The target is a DUF982 domain-containing protein from Xanthobacter: MARHWQTPLSRQIWLPDGSTLSTLADCGRVLLRRFAAGQGGAELDAAFQALIGAAEACRPEDVAFAERKVRLFFRTRALL

The starting antibody Fv, with its heavy (HC) and light (LC) chains each numbered sequentially: VH: QVQLQESGPGLVKPSETLSLTCTVSGFSVSDASVHWVRQAPGKGLEWLGVINEDGDTFYNTPFTSRLTISVDTSKNQFSLKLSSVTAADTAVYYCARQHEREDDHWGQGTLVTVSS VL: EIVLTQSPDFQSVTPKEKVTITCRASQSVTSKLHWYQQKPDQSPKLLIKHATNLASGIPSRFSGSGSGTDFTLTINSLEAEDAATYYCQQTDKPPLTFGQGTKLEIK

This is the structural model for those sequences.
Amino acid sequence: MARHWQTPLSRQIWLPDGSTLSTLADCGRVLLRRFAAGQGGAELDAAFQALIGAAEACRPEDVAFAERKVRLFFRTRALL
Amino acid sequence: QVQLQESGPGLVKPSETLSLTCTVSGFSVSDASVHWVRQAPGKGLEWLGVINEDGDTFYNTPFTSRLTISVDTSKNQFSLKLSSVTAADTAVYYCARQHEREDDHWGQGTLVTVSS
Amino acid sequence: EIVLTQSPDFQSVTPKEKVTITCRASQSVTSKLHWYQQKPDQSPKLLIKHATNLASGIPSRFSGSGSGTDFTLTINSLEAEDAATYYCQQTDKPPLTFGQGTKLEIK
Repeated sequence: MARHWQTPLSRQIWLPDGSTLSTLADCGRVLLRRFAAGQGGAELDAAFQALIGAAEACRPEDVAFAERKVRLFFRTRALL
Repeated sequence: QVQLQESGPGLVKPSETLSLTCTVSGFSVSDASVHWVRQAPGKGLEWLGVINEDGDTFYNTPFTSRLTISVDTSKNQFSLKLSSVTAADTAVYYCARQHEREDDHWGQGTLVTVSS
Repeated sequence: EIVLTQSPDFQSVTPKEKVTITCRASQSVTSKLHWYQQKPDQSPKLLIKHATNLASGIPSRFSGSGSGTDFTLTINSLEAEDAATYYCQQTDKPPLTFGQGTKLEIK
């Protein structure tokens, strides 16, 4: 199954340190690096599933959905 | 088409505040981030800071106490103020729109000389 | 702060030759490494974005490679108009930093 991880977000996400996430891959990388297995719960799982779905479908609405899930997860972890 | 233009005084006295304006067109100031970069004569590029789409600012470490970057959305203008300048602040100052997916757009730059 | 070290600092090159410029980061910047060209009295001009993506209007003789800490800008067949100073920049983590520059001159 082809996954298009370099698909751009509709709007970049600024982290508190000023770094930015611009693609689905950027989001996945941060989620994987910062939230090892067992540390994220249902919201992390939902964010990952949304990212995978967007990378497979590449539709604007799927990217926007994944972006919302990632932003929500970051807000609950005080990363936004 | 996206355009940026720096303006301000070319000469500033030591200890005073350097004040520059970046006037933009072709994009909304609320939809893009704008960076300030300077280059001393004969030297390399130095990042000063950024103001993002949400109005948050991030400054390079040496400038955190002296630098203010702001935006006036009604005028499509970004501003830079650098207080307590010395001769070491003599440089060409650029504003630039950097985007993760689109090409960069840079102003032409403006020379500011700090001299008595 | 992420330090970017370019090599060489200066190179005098014959037209049509291949030129390679390297940029080494003190820590990983993923692929958020960009290359700029600057000619005298001009603004920097983006050549390569995200390590490998050629910017609009840039000739195909320019290419970029690398990820993590080691990056390369290549000019496959140097033209006279390529005489300029080249900078790498990382945007992975503030403060954003530039390399010290590589000046290319034509023999």

Every structure and binding verdict here comes from a computed prediction, not a measurement.

Q: HC E100, in CDR-H3, hydrogen-bonds to target S22, while LC K93, in CDR-L3, grazes target S19. Is the variant with HC E100→I and LC K93→R a stronger binder?

A: Yes, it is predicted to be stronger, and it becomes the incumbent, the design to beat. Isoleucine trades the hydrogen bond for a fit against target L9, Q12 and S22. Arginine settles against target S19, which LC P94 no longer touches. A nonpolar side chain plausibly suits the patch around L9, but this pair alone cannot assign credit.

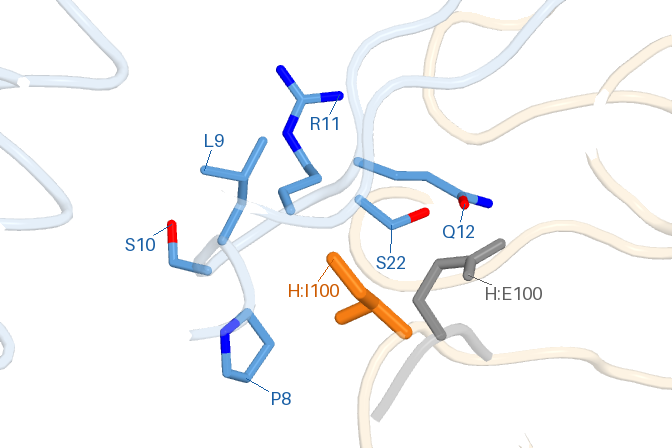
HC E100→I near target L9, Q12 and S22, with the old binder overlaid on the new pose (old side chain gray, new orange, target residues blue). These views use one predicted model apiece and draw its polar contacts as dashes; the text follows the consensus of the predictions, so the two can differ.

Q: HC R101 lies against target P8 and hydrogen-bonds to the backbone of target L9, and LC T91 brushes target T20. I need a binder at least as good as the incumbent. Does HC R101→Y with LC T91→V clear that bar?

A: Yes, it roughly matches it in the prediction, though a tie leaves the incumbent in place. Tyrosine reproduces both of arginine's contacts, suggesting they need no positive charge. Valine makes no consistent contact.

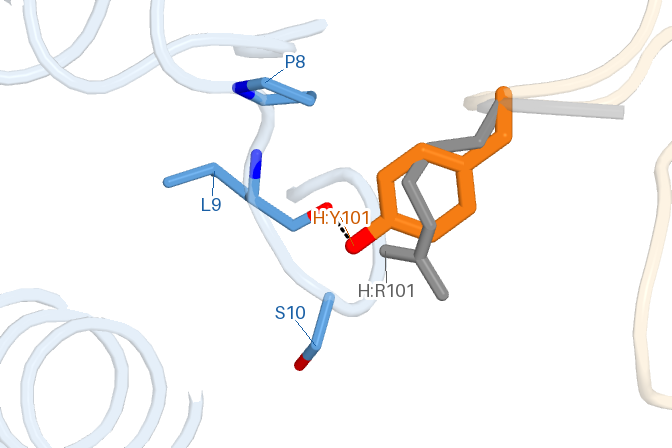
HC R101→Y beside target P8, L9 and S10.

Q: HC F58, in CDR-H2, rests on target W14, D17 and G18, and HC I100 covers target L9, Q12 and S22. HC F58→M with HC I100→L: keep or toss?

A: Toss; predicted binding worsens sharply, and the antibody cannot be placed reliably. Both replacements are hydrophobic, so shape probably matters at one or both sites.

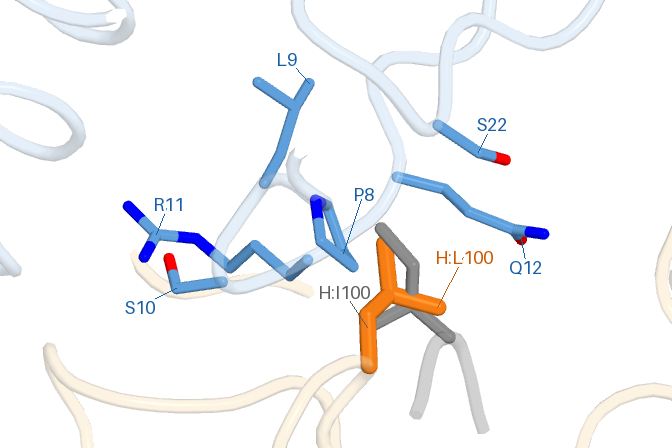
HC I100→L with target P8 through Q12 and S22.

Q: HC D54 forms a salt bridge with target R11, while HC F58 meets target W14, D17 and G18. If I introduce HC D54→E and HC F58→L, what happens to binding?

A: Modelled binding decreases steeply, leaving no trustworthy complex. Losing the aromatic ring is a suspect again, although the longer acid could contribute.

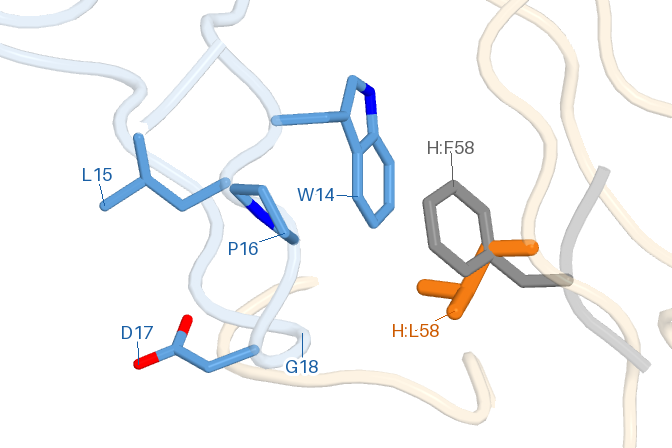
HC F58→L beside target W14 through G18.

Q: HC N52 touches target W14. HC E53 leans on target R11 and hydrogen-bonds to target Q12 and W14. Do HC N52→D and HC E53→G make a stronger binder?

A: No, it is predicted to be far weaker, with an uncertain binding position. Glycine removes a contacting side chain and may loosen CDR-H2, while aspartate adds charge beside the tryptophan. Either could be responsible.

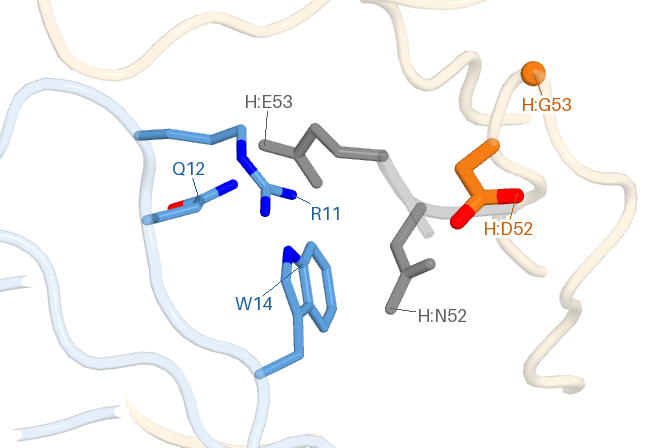
HC N52→D and E53→G, overlaid on the earlier design's pose, near target R11, Q12 and W14.

Q: HC F58→V alone replaces the ring lying against target W14, D17 and G18. Is this variant at least as good as the incumbent?

A: No, its predicted binding falls far short, and no dependable arrangement emerges. This time the loss belongs to position 58. Short, branched valine probably cannot cover the surface that a flat ring does.

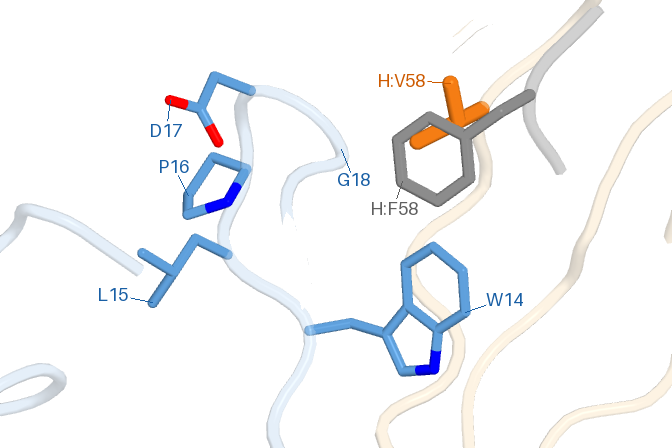
HC F58→V beside target W14 through G18.

Q: HC S30, in CDR-H1, only skims target R11. HC S30→M: keep or toss?

A: Either. Computed binding is essentially unaffected, so serine stays. Methionine makes the same glancing contact, as might be expected at the rim of an interface.

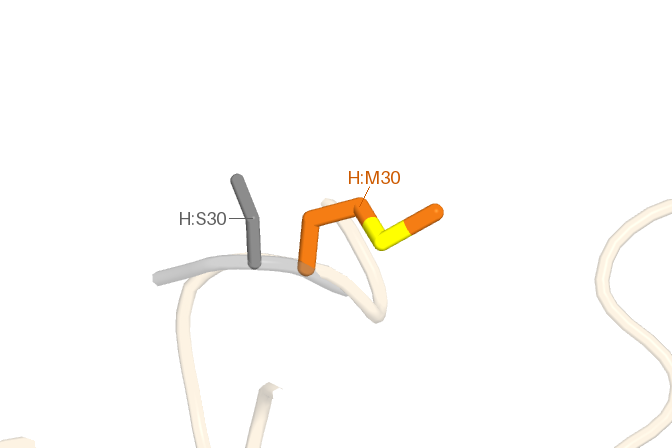
HC S30→M, with no target residue close enough to draw.

Q: Suppose HC F58→H puts a different ring at the site facing target W14, D17 and G18. What happens to binding?

A: Predicted binding decreases. Histidine still reaches W14 but loses D17 and G18, suggesting that a smaller, more polar ring does only part of the job.

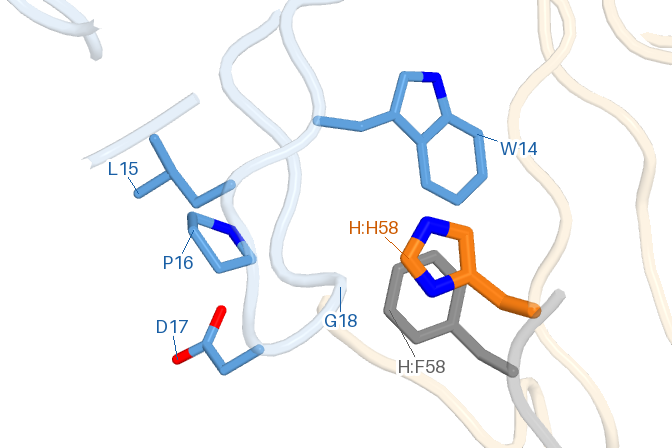
HC F58→H beside target W14 through G18.

Q: LC R93 sits against target S19. Does LC R93→K, which restores the starting residue, give a stronger binder?

A: Yes, it is modelled as stronger and becomes the incumbent. Lysine has no consistent contact here, but LC P94 regains target S19; that exchange does not clearly explain the gain. HC E100→I is now the only difference from the start, so it earns credit for the earlier improvement.

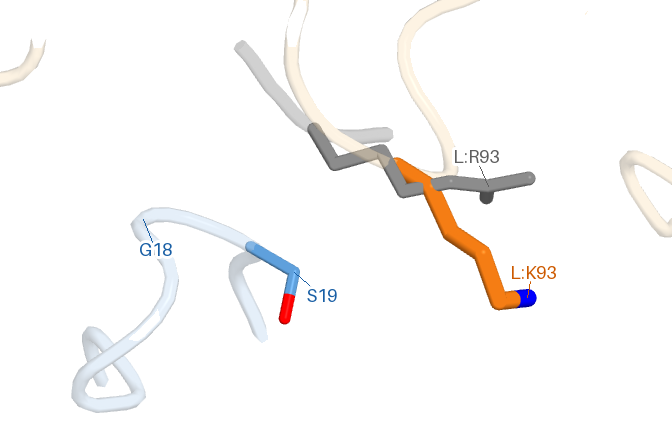
LC R93→K near target G18 and S19.

Q: HC D54 pairs with target R11, and HC F58 spans target W14, D17 and G18. Does HC D54→E with HC F58→Y at least equal the incumbent?

A: Yes, it about matches it in predicted binding, without replacing it. Tyrosine preserves the ring's contacts. Glutamate loses the salt bridge, while the HC S30 backbone gains a hydrogen bond to target R11, perhaps compensating. This points to leucine as the main problem in the earlier pairing with HC D54→E.

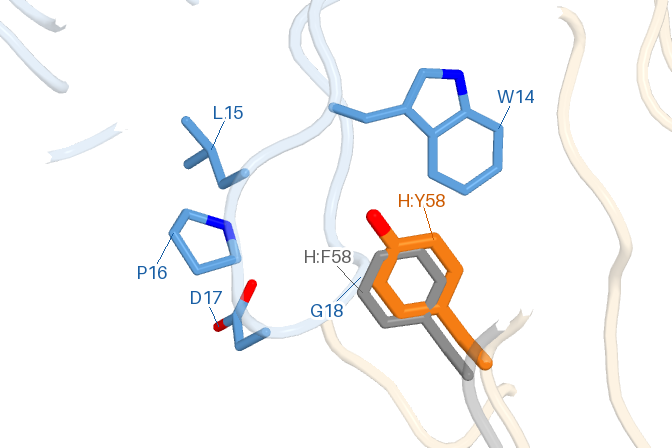
HC F58→Y beside target W14 through G18.

Q: LC P94 nestles against target G18 and S19. LC P94→A: keep or toss?

A: Keep; predicted binding improves, making this the incumbent. Alanine touches target G18 and forms a backbone-to-backbone hydrogen bond with it. Proline lacks a backbone NH to donate, which offers a likely explanation.

The heavy chain's contacts shift too. HC H35 meets target W14, HC F58 reaches target P16, and HC D54 adds a salt bridge to target R71. Meanwhile HC S33 eases away from target W14, and HC E53 loses its hydrogen bonds to target Q12 and W14.

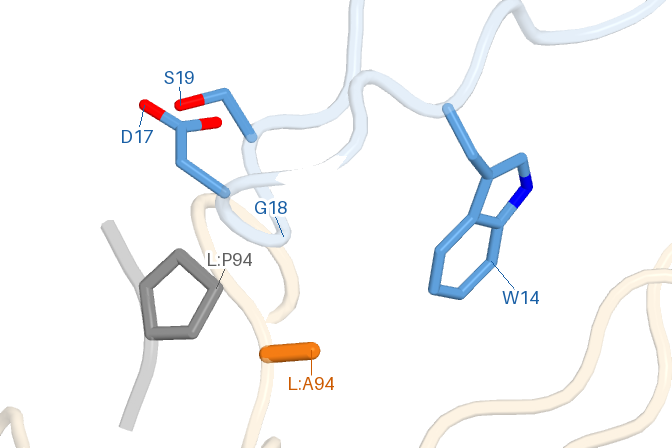
LC P94→A with target W14, D17, G18 and S19.

Q: LC K32, in CDR-L1, hydrogen-bonds to target T20 and forms a salt bridge with target D26. The LC T91 backbone also bonds to T20. If I introduce LC K32→I and LC T91→S, what happens to binding?

A: It drops heavily in the prediction, and the complex is too uncertain to read. Isoleucine is the likelier cause, since it cannot supply lysine's polar interactions, whereas serine retains the backbone group. Neither mutation is tested alone.

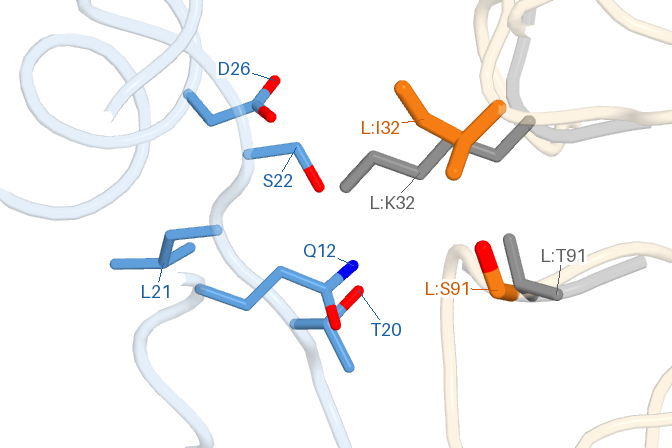
LC K32→I and T91→S near target T20, L21, S22 and D26.

Q: HC S33 now has only a faint contact with target W14. Is the HC S33→K variant a stronger binder?

A: No, it is expected to be weaker. Lysine hydrogen-bonds to target Q12 and lies along W14, which LC L96 also reaches. These added contacts do not explain the loss, though partly burying a charge might.

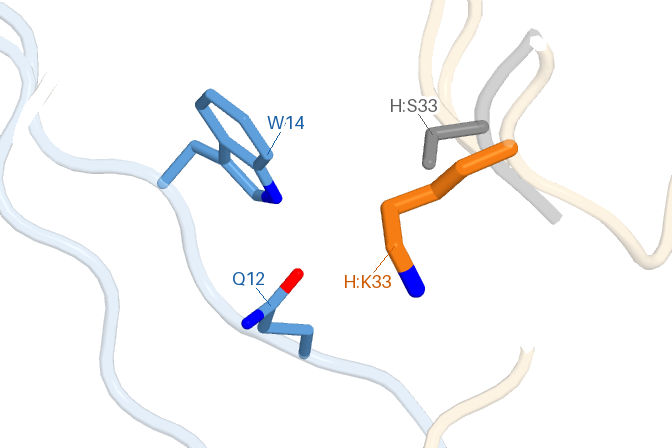
HC S33→K beside target Q12 and W14.

Q: HC N52 flanks target W14. With the incumbent as the bar, does HC N52→E clear it?

A: Yes, computed binding is about level, and the incumbent stays. Glutamate keeps the W14 contact. HC E53 and LC L96 also engage W14, and the HC S30 backbone bonds to target R11, while HC F58 loses target P16. The changes appear to balance out.

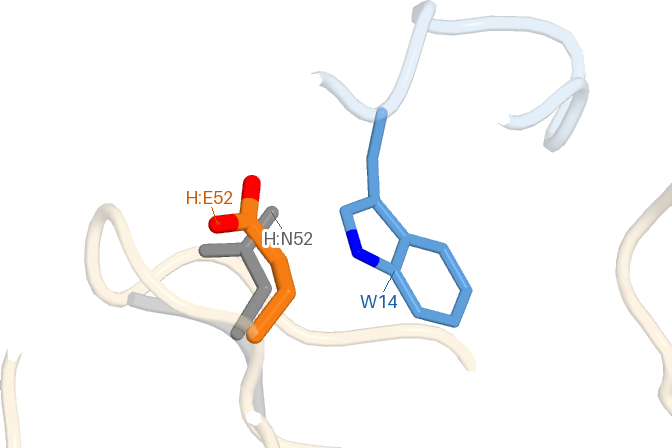
HC N52→E beside target W14.

Q: HC F58 now covers target W14, L15, P16 and G18, while HC I100 fits among target P8, L9, R11, Q12 and S22. HC F58→N with HC I100→Y: keep or toss?

A: Toss; modelled binding is much worse. Asparagine merely grazes G18, and tyrosine retains only P8 and S22. HC H35 also loses target W14, and HC R101 loses a hydrogen bond to the backbone of target P8. Both patches erode, so both mutations may contribute.

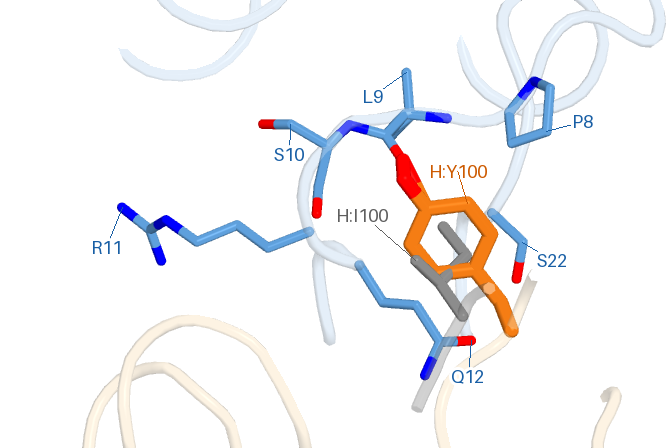
HC I100→Y with target P8 through Q12 and S22.

Q: In the incumbent, LC K93 runs along target D17, G18 and S19. What happens to binding with LC K93→D?

A: Predicted binding decreases. Aspartate hydrogen-bonds to the S19 backbone but brings a negative charge close to D17, and the repulsion probably outweighs the new bond.

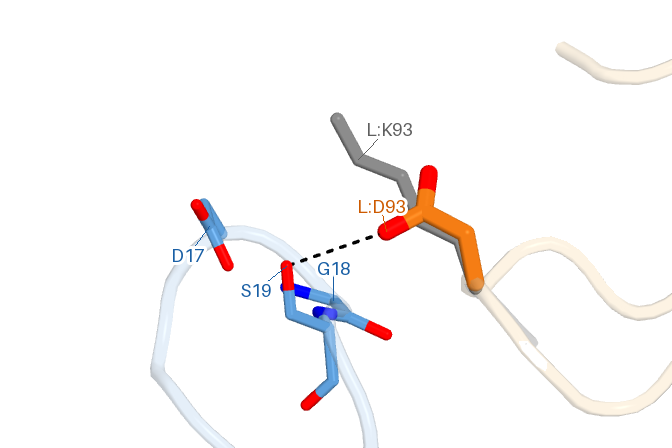
LC K93→D near target D17, G18 and S19.

Q: HC I100 contacts target P8, L9, R11, Q12 and S22, and LC K93 borders target D17 through S19. Do HC I100→F and LC K93→H make a stronger binder?

A: No, it is predicted to bind about as well, so neither mutation carries forward. Phenylalanine gives up P8 and L9, and HC R101 loses its hydrogen bond to P8. Histidine keeps G18 and S19 and bonds to the D17 backbone, possibly offsetting those losses.

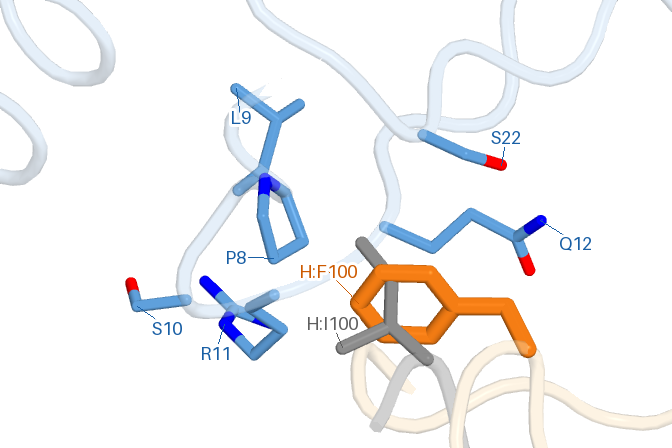
HC I100→F with target P8 through Q12 and S22.

The best design overall carries HC E100→I and LC P94→A. It is predicted to bind far better than the start, with moderate confidence in the modelled interface.

Its sequence is: VH: QVQLQESGPGLVKPSETLSLTCTVSGFSVSDASVHWVRQAPGKGLEWLGVINEDGDTFYNTPFTSRLTISVDTSKNQFSLKLSSVTAADTAVYYCARQHIREDDHWGQGTLVTVSS VL: EIVLTQSPDFQSVTPKEKVTITCRASQSVTSKLHWYQQKPDQSPKLLIKHATNLASGIPSRFSGSGSGTDFTLTINSLEAEDAATYYCQQTDKAPLTFGQGTKLEIK

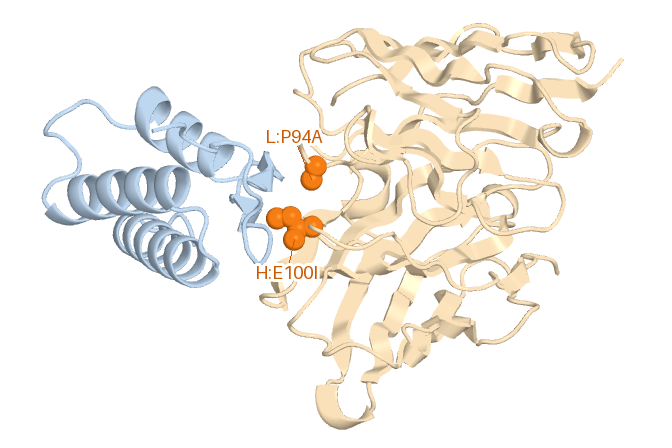
The final complex, with the target pale blue, the binder pale orange and side chains that differ from the start as orange spheres.

So what does this target want? The predictions favor a full-sized aromatic ring at HC 58, phenylalanine or probably tyrosine, lying across target W14 through G18, with HC H35, V50 and N52 also gathered around W14. At HC 100 they favor isoleucine over glutamate against target P8, L9, R11, Q12 and S22, with phenylalanine tolerated in one pairing. At LC 94 they favor alanine, whose backbone can bond to target G18.

Complementary charges surround these contacts: LC K32 holds target D26 and T20, and HC D54 faces target R11 and R71. LC 93 does better with lysine than with arginine or aspartate, while HC 30 and HC 101 appear more forgiving.

The predictions argue against smaller or nonaromatic residues at HC 58, lysine at HC 33, proline at LC 94 and a negative charge beside target D17. Stripping the charged side chain from LC K32 or HC E53 also looks risky, though that evidence comes only from paired mutations.